Recognition of an ArsR family regulator by a helical minibinder

A tyrosine lies amid the largely nonpolar helical surface that this target, an ArsR family transcriptional regulator from Bacillales, presented to a 63-residue minibinder. All structures and outcomes were computed rather than measured, with a model judging each mutation's effect on binding.

Target sequence: MLEHVTDQAGLKQAVKVYKALGEPTRLKIALLLTEERNLCCTDIKSKLESIAGSTLSHHLKQLTDCGLLEQRKDGTYVFFSVNREVARKYAPYLLD

Starting binder sequence: RSSFKRRLGAGESEAQLLRDFVDSMLRGGFVEVAEEILEEAIDRRKPMTARVIREVLAEFRAQ

Co-folded model of the target and the binder:
Amino acid sequence: MLEHVTDQAGLKQAVKVYKALGEPTRLKIALLLTEERNLCCTDIKSKLESIAGSTLSHHLKQLTDCGLLEQRKDGTYVFFSVNREVARKYAPYLLD
Amino acid sequence: RSSFKRRLGAGESEAQLLRDFVDSMLRGGFVEVAEEILEEAIDRRKPMTARVIREVLAEFRAQ
């Protein structure tokens, strides 16, 4: 048990990524952002249909906290995209 | 050709998306993580999520 945790920093990040993706809404967000790069929250909400903005904000924070999504400010908007290196390493099925 | 709507269209469901995710995770060797996600799904009373993870884990362990 301790051996697996202390042996890999990559294992710790993989755990965070998988836990973030272990929810259907967050899976859908991640898949959307592999197809359409650099979407703001309003764009994401419109494409997912029927998601509350406060709920979407919580999901986006969980995905950025694990490193799967990146944020970029451009003026007053925050844009989200998939970190493709992280996805390739820990969630390659998203890129298929 | 591949788009978000096509992957989540009439032929795919949230359950199928989750199955594919869990299968990918188990093929990567992350069995303990799948078990943690299952425990959280039970704790948060997410029965569809828990059912799917249980089914995929059982299938994986059978082979």
């Amino acid at each position: 048990m301790l051996e697996h945790v202390t042996d890999q920093a990559g294992l710790k990040q993989a755990v965070k990524v998988y836990k973030a993706l272990g929810e259907p809404t967050r899976l859908k967000i991640a898949l959307l952002l592999t197809e359409e790069r650099n979407l703001c929250c309003t764009d994401i909400k419109s494409k997912l249909e029927s998601i509350a903005g406060s709920t979407l904000s919580h999901h986006l924070k969980q995905l950025t906290d694990c490193g799967l999504l990146e944020q970029r400010k451009d003026g007053t908007y925050v844009f989200f995209s998939v970190n493709r290196e992280v996805a390739r390493k820990y969630a390659p099925y998203l890129l298929d | 050709r591949s788009s978000f709507k096509r992957r989540l269209g009439a032929g795919e469901s949230e359950a199928q998306l989750l199955r594919d995710f869990v299968d990918s995770m188990l093929r990567g060797g992350f069995v303990e993580v799948a078990e943690e996600i299952l425990e959280e799904a039970i704790d948060r009373r997410k029965p569809m999520t828990a059912r799917v993870i249980r089914e995929v884990l059982a299938e994986f362990r059978a082979q």

That tyrosine, target Y18, met F21, M25 and F30 of the starting binder. On one side, binder helix 3 lay along target V15, K19 and G22. On the other, helix 1 and the start of helix 2 covered target P24, L27, K28 and L31. Binder E14 and E36 formed salt bridges with target K28 and K19, respectively. Each step was compared with the parent, meaning the best design up to that point.

Step 1. F4I+L8F+S24A+F30Y scored about level with the parent, which was kept. In helix 1, the smaller I4 retained target L31 but lost K28, L32 and L48, while the larger F8 covered K28, L31 and L32, perhaps in compensation. A24 still met target Y93, and loop residue Y30 kept target A14 and Y18 but lost L11. The pose shifted and other contacts were exchanged, with no net gain.

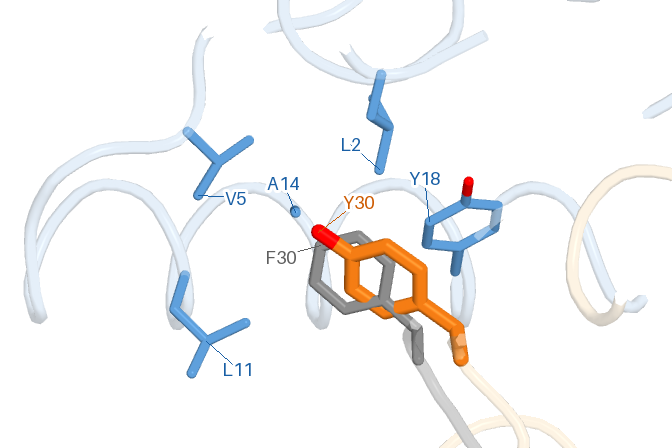
F30Y beside target L11, A14 and Y18, with the old side chain in gray, the new one in orange and target residues in blue. Throughout, dashed lines are the polar contacts of just the one model drawn; the discussion ignores those that don't recur across predictions.

Step 2. With K5E+R7A+L17Q+F30A, the modelled interface deteriorated sharply. No reliable pose remained. K5 and R7 in helix 1 had made little or no contact, whereas L17 in helix 2 had rested on target L31, and F30 on target L11, A14 and Y18. Making the leucine polar and removing the ring probably cost nonpolar packing, although their effects could not be separated.

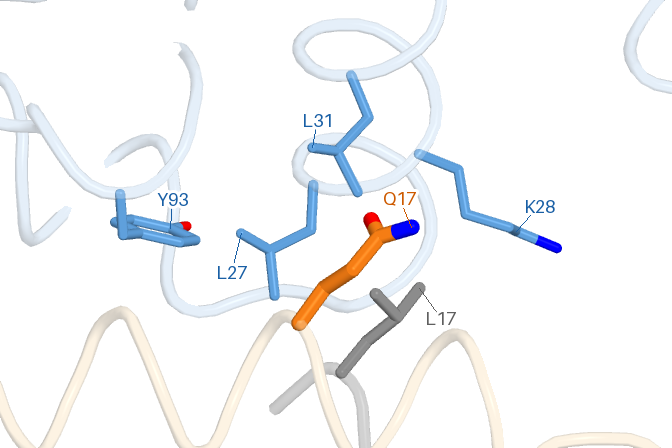
L17Q near target L27, K28, L31 and Y93, with the variant superimposed on the parent's pose.

Step 3. S2Q+L18K scored far below the parent. The N-terminal S2 had only grazed target E35, while L18 in helix 2 had lain against target L27. The variant could not be placed with confidence, plausibly because a charged lysine is costly to bury where two leucines had met.

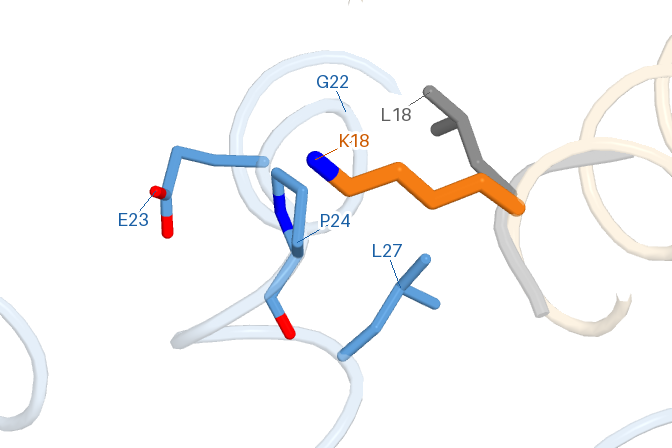
L18K, overlaid on the parent's pose, with target G22, E23, P24 and L27.

Step 4. R7P+I37V underperformed the parent in silico. In helix 3, V37 touched target Y18 and K19 in place of K19 and G22, while P7 lost the arginine's faint contacts with target L31 and Y93. The pose moved, adding some contacts but separating binder F4 from target K28, L17 from L31, and F30 from L11. Proline may have distorted helix 1, or the shorter valine may have reseated helix 3.

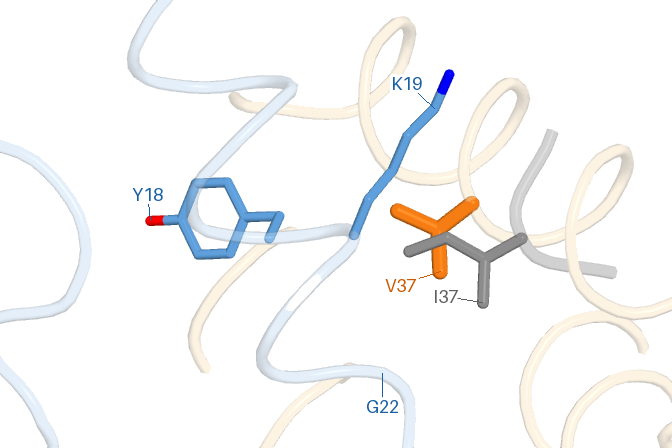
I37V with target Y18, K19 and G22.

Step 5. L18R+M25I+I37L+T49Y brought a large deterioration of the modelled interface. In the parent, L18 had met target L27, M25 had met Y18, and I37 had met K19 and G22, with T49 of helix 4 just reaching G22 and P24. A charge at position 18 was again a suspect, but with several shapes altered and no dependable pose, the cause remained open.

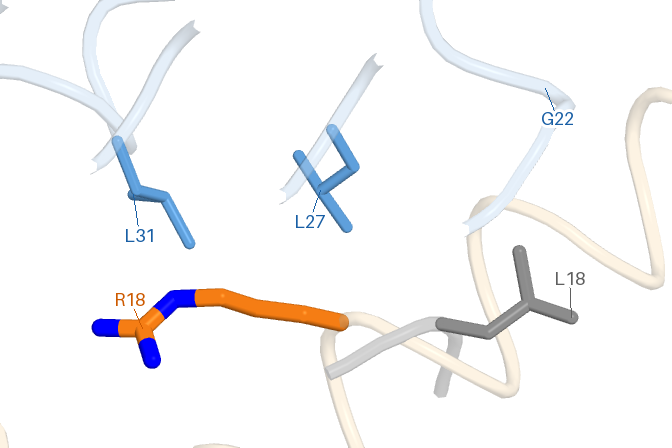
L18R near target G22, L27 and L31.

Step 6. L8K+F21Y fell far below the parent. F21 in helix 2 had occupied the middle of the site, among target Y18, L21, G22, L27 and Y93, and L8 had leaned on target K28. The variant had no well-defined pose. An added hydroxyl may have lacked room or a partner in that nonpolar hollow, and K8 may have been repelled by the target lysine.

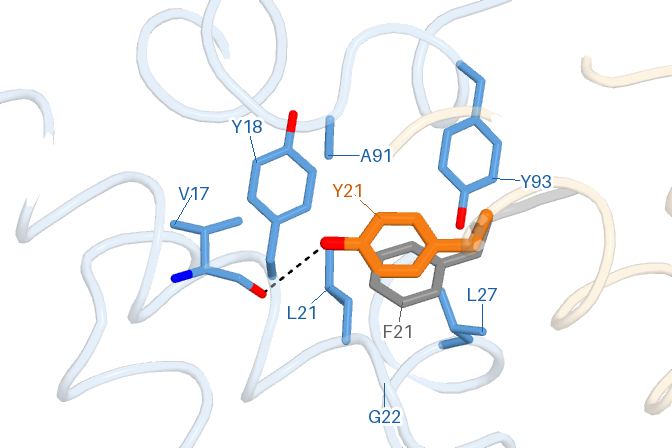
F21Y among target Y18, L21, G22, L27 and Y93.

Step 7. F4E+F21V underperformed by a wide margin in silico. The model found no convincing arrangement once both rings were gone. Valine was probably too short to span the space between target Y18, L27 and Y93 as F21 had, while glutamate put a charge where F4 had touched target L31, L32 and L48.

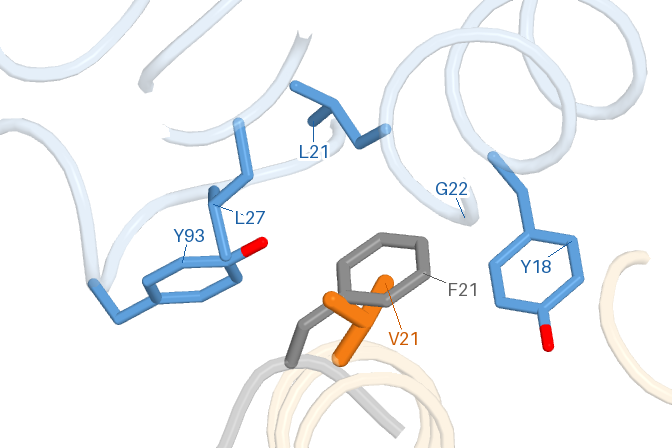
F21V with target Y18, L21, G22, L27 and Y93.

Step 8. The modelled interface deteriorated greatly with L18F+F30S. No trustworthy pose emerged. Phenylalanine kept position 18 nonpolar but needed more room beside target L27, and serine offered little to replace the ring that had covered target L11, A14 and Y18. Crowding at one site or an uncovered patch at the other could each account for the loss.

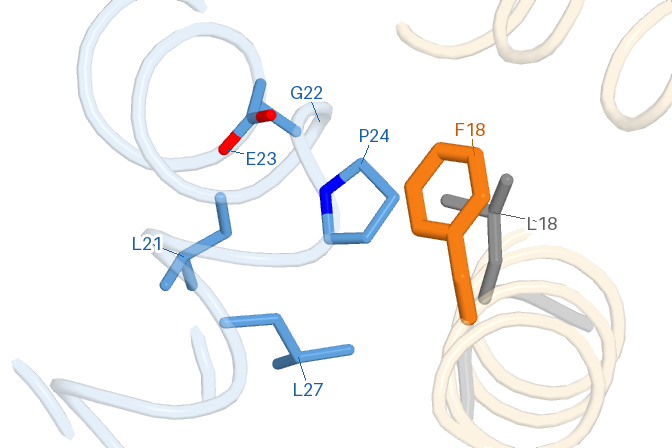
L18F beside target L21, G22, P24 and L27.

Step 9. E14H+F30L scored far below the parent. E14, early in helix 2, had lain against target P24 and paired with K28, a salt bridge that histidine cannot reproduce. Leucine preserved the hydrophobicity of position 30 but not its flat aromatic face next to target Y18. The variant's placement was uncertain, and either change may have been responsible.

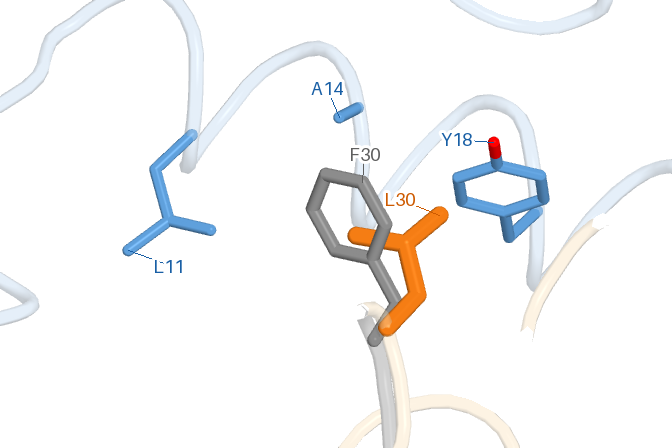
F30L with target L11, A14 and Y18, the variant being laid onto the parent's pose.

Step 10. L17V+E36W strongly underperformed in silico. Tryptophan removed the helix 3 carboxylate that had paired with target K19. Valine shortened the side chain that had reached target L31, and its branched shape also suits a helix less well than leucine. Both were plausible costs, but there was no reliable pose in which to check them.

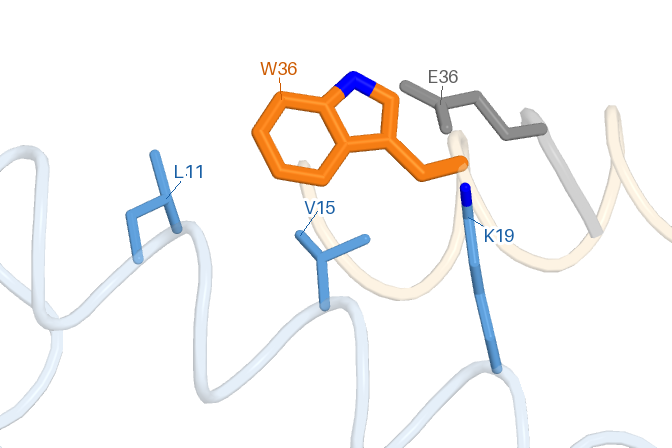
E36W near target L11, V15 and K19.

Step 11. R7T+F21Y left the modelled interface much poorer. The binder had no settled position. Since R7 had only brushed target L31 and Y93, and F21Y had now fared badly with two different partners, the simplest inference was that the hollow around target L21 and G22 disfavored the hydroxyl.

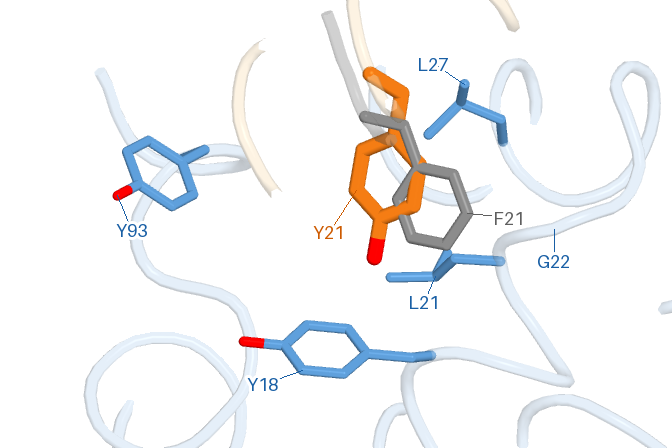
F21Y surrounded by target Y18, L21, G22, L27 and Y93.

Step 12. L8M+L18V+F30K+E36R scored far beneath the parent. R36 put a positive charge where glutamate had paired with target K19, K30 replaced the ring on the nonpolar patch at target L11 and A14, and V18 had less reach toward target L27. With the contact between position 8 and target K28 also at stake and no credible pose, no single mutation could be blamed.

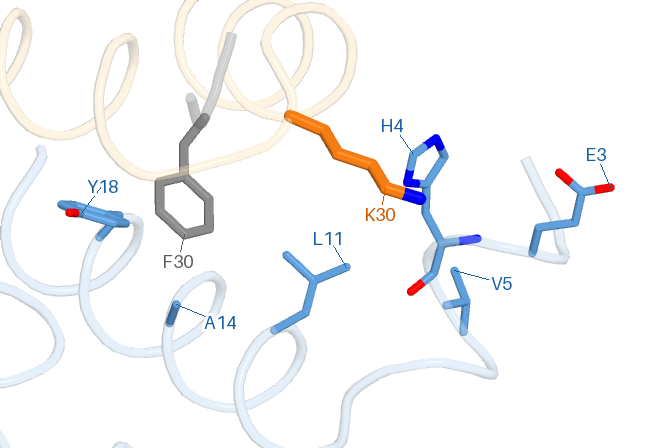
F30K near target L11, A14 and Y18, shown with the variant superimposed on the parent's pose.

Step 13. With S3N+E14W, the modelled interface deteriorated severely. S3, in the N-terminal loop, had scarcely reached target E35, so the likelier cause lay at position 14. There a bulky neutral ring replaced the partner of target K28. As with the histidine variant in step 9, the binder could no longer be placed reliably.

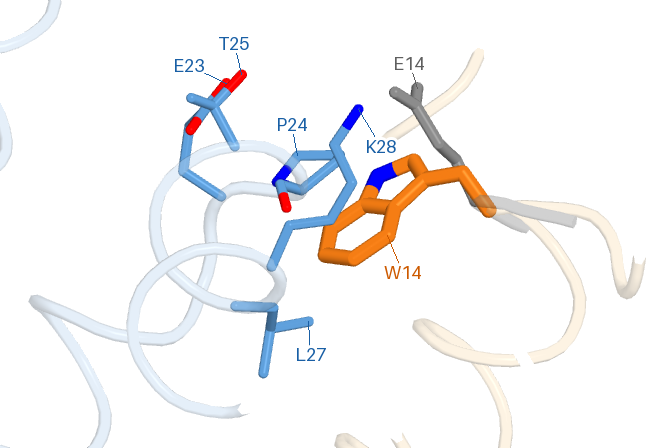
E14W, overlaid on the parent's pose, beside target P24, L27 and K28.

Step 14. S2A+R7L performed much like the parent in silico and was not carried forward. A2 lost a marginal contact with target E35, and L7 only skimmed target L31. Elsewhere, binder L17 gained target L27, while L8 lost K28 and F30 lost L11. Neither S2 nor R7 appeared essential, which strengthened the suspicion on L18K in step 3 and F21Y in step 11.

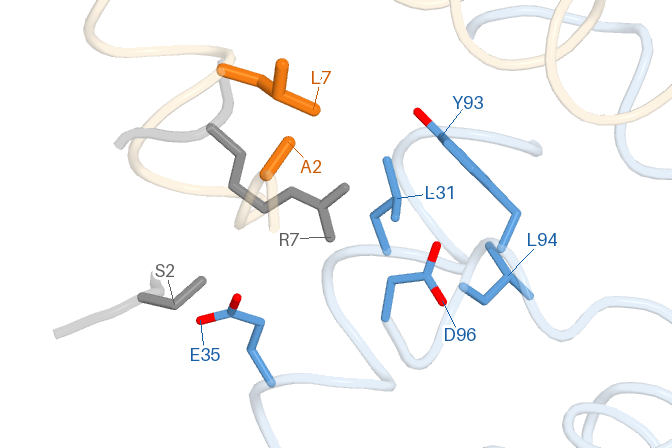
S2A+R7L with target L31, E35 and Y93.

Step 15. E14W+L18F+F30Q+I37V underperformed heavily in silico. It removed the acid that had faced target K28 and the ring that had covered target A14 and Y18, and it resized the side chains next to target L27 and G22. No firm pose resulted. The outcome agreed with earlier losses involving these positions without distinguishing among them.

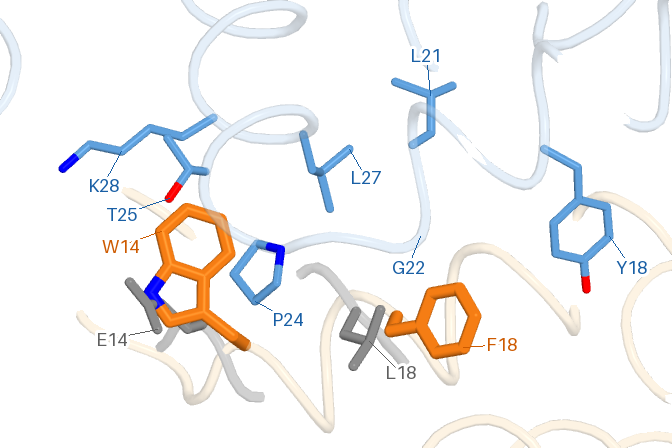
E14W+L18F near target G22, P24, L27 and K28.

Step 16. D20R+S24N scored far above the parent and replaced it. Both positions lie in helix 2, one turn apart. D20 had made no lasting contact, whereas R20 lay against target Y93, and N24 kept the serine's contact with Y93 while adding P92. Binder L17 also gained target L27 and Y93. Arginine's long chain and flat guanidinium group suit an aromatic surface, so fuller enclosure of Y93 was a likely explanation, though neither mutation was tested alone.

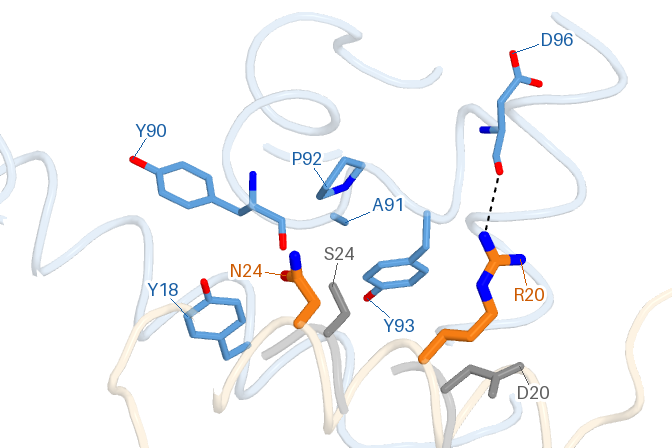
D20R+S24N with target Y18, P92, Y93 and D96.

Step 17. With F4R+K5F+G11A+V22A added to the new parent, the modelled interface improved, and the mutations were kept. F4 had by now been only grazing target K28. R4 instead lay on target L31 and hydrogen-bonded to the backbone of Y93. K5 had lacked a stable contact, whereas F5 settled among target K28, L32, K47 and L48. Both new residues also made backbone hydrogen bonds to target E35. Binder M48 picked up target P24, and L17 lost L31. A11 and A22, like their predecessors, had no consistent contact, so better anchoring of helix 1 probably explained the gain, although indirect effects of the alanines remained possible.

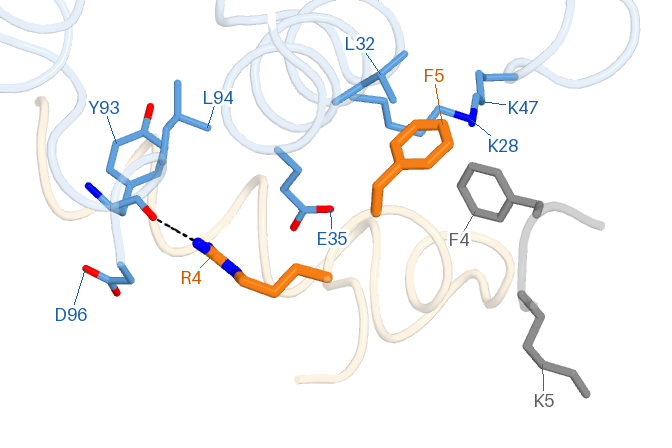
F4R+K5F near target K28, L32, E35, K47 and Y93, with the old binder laid onto the new pose.

The best design came from step 17 and carried F4R+K5F+G11A+D20R+V22A+S24N. It scored far above the starting binder, and its interface was predicted with confidence.

Final binder sequence: RSSRFRRLGAAESEAQLLRRFADNMLRGGFVEVAEEILEEAIDRRKPMTARVIREVLAEFRAQ

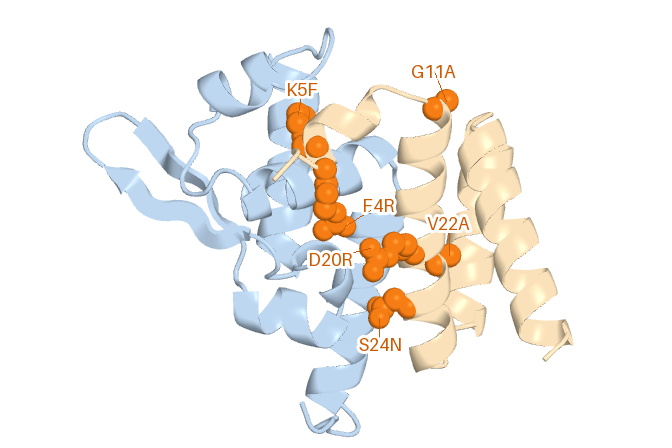
The whole final complex, with the target in pale blue, the binder in pale orange and the side chains that differ from the start as orange spheres.

The predictions favored a closely fitted nonpolar center. Binder F21 filled the hollow formed by target Y18, L21, G22, L27 and Y93, with L17 and L18 against target L27 and M25 against Y18. An aromatic ring at position 30 covered target A14 and Y18, and tyrosine was the only replacement seen there in a variant that held level. V33, I37 and M48 extended the packing to target V15, G22 and P24, while acids at positions 14 and 36 paired with target K28 and K19.

The predicted gains came with changes at the edges of this center. R20 and N24 together engaged target Y93, and in the final complex R20 also formed a salt bridge with target D96. In helix 1, the favored combination was arginine at position 4, reaching the target backbone, and phenylalanine at position 5, against target L32 and L48, with binder residues 3 to 5 hydrogen-bonded to target E35.

The predictions disfavored variants that charged or resized L18, shortened L17 or made it polar, shrank or hydroxylated F21, removed the ring at position 30, gave up E14 or E36, or put proline in helix 1. Because every step combined mutations, these preferences were best supported where they recurred, at binder positions 14, 18, 21, 30 and 36.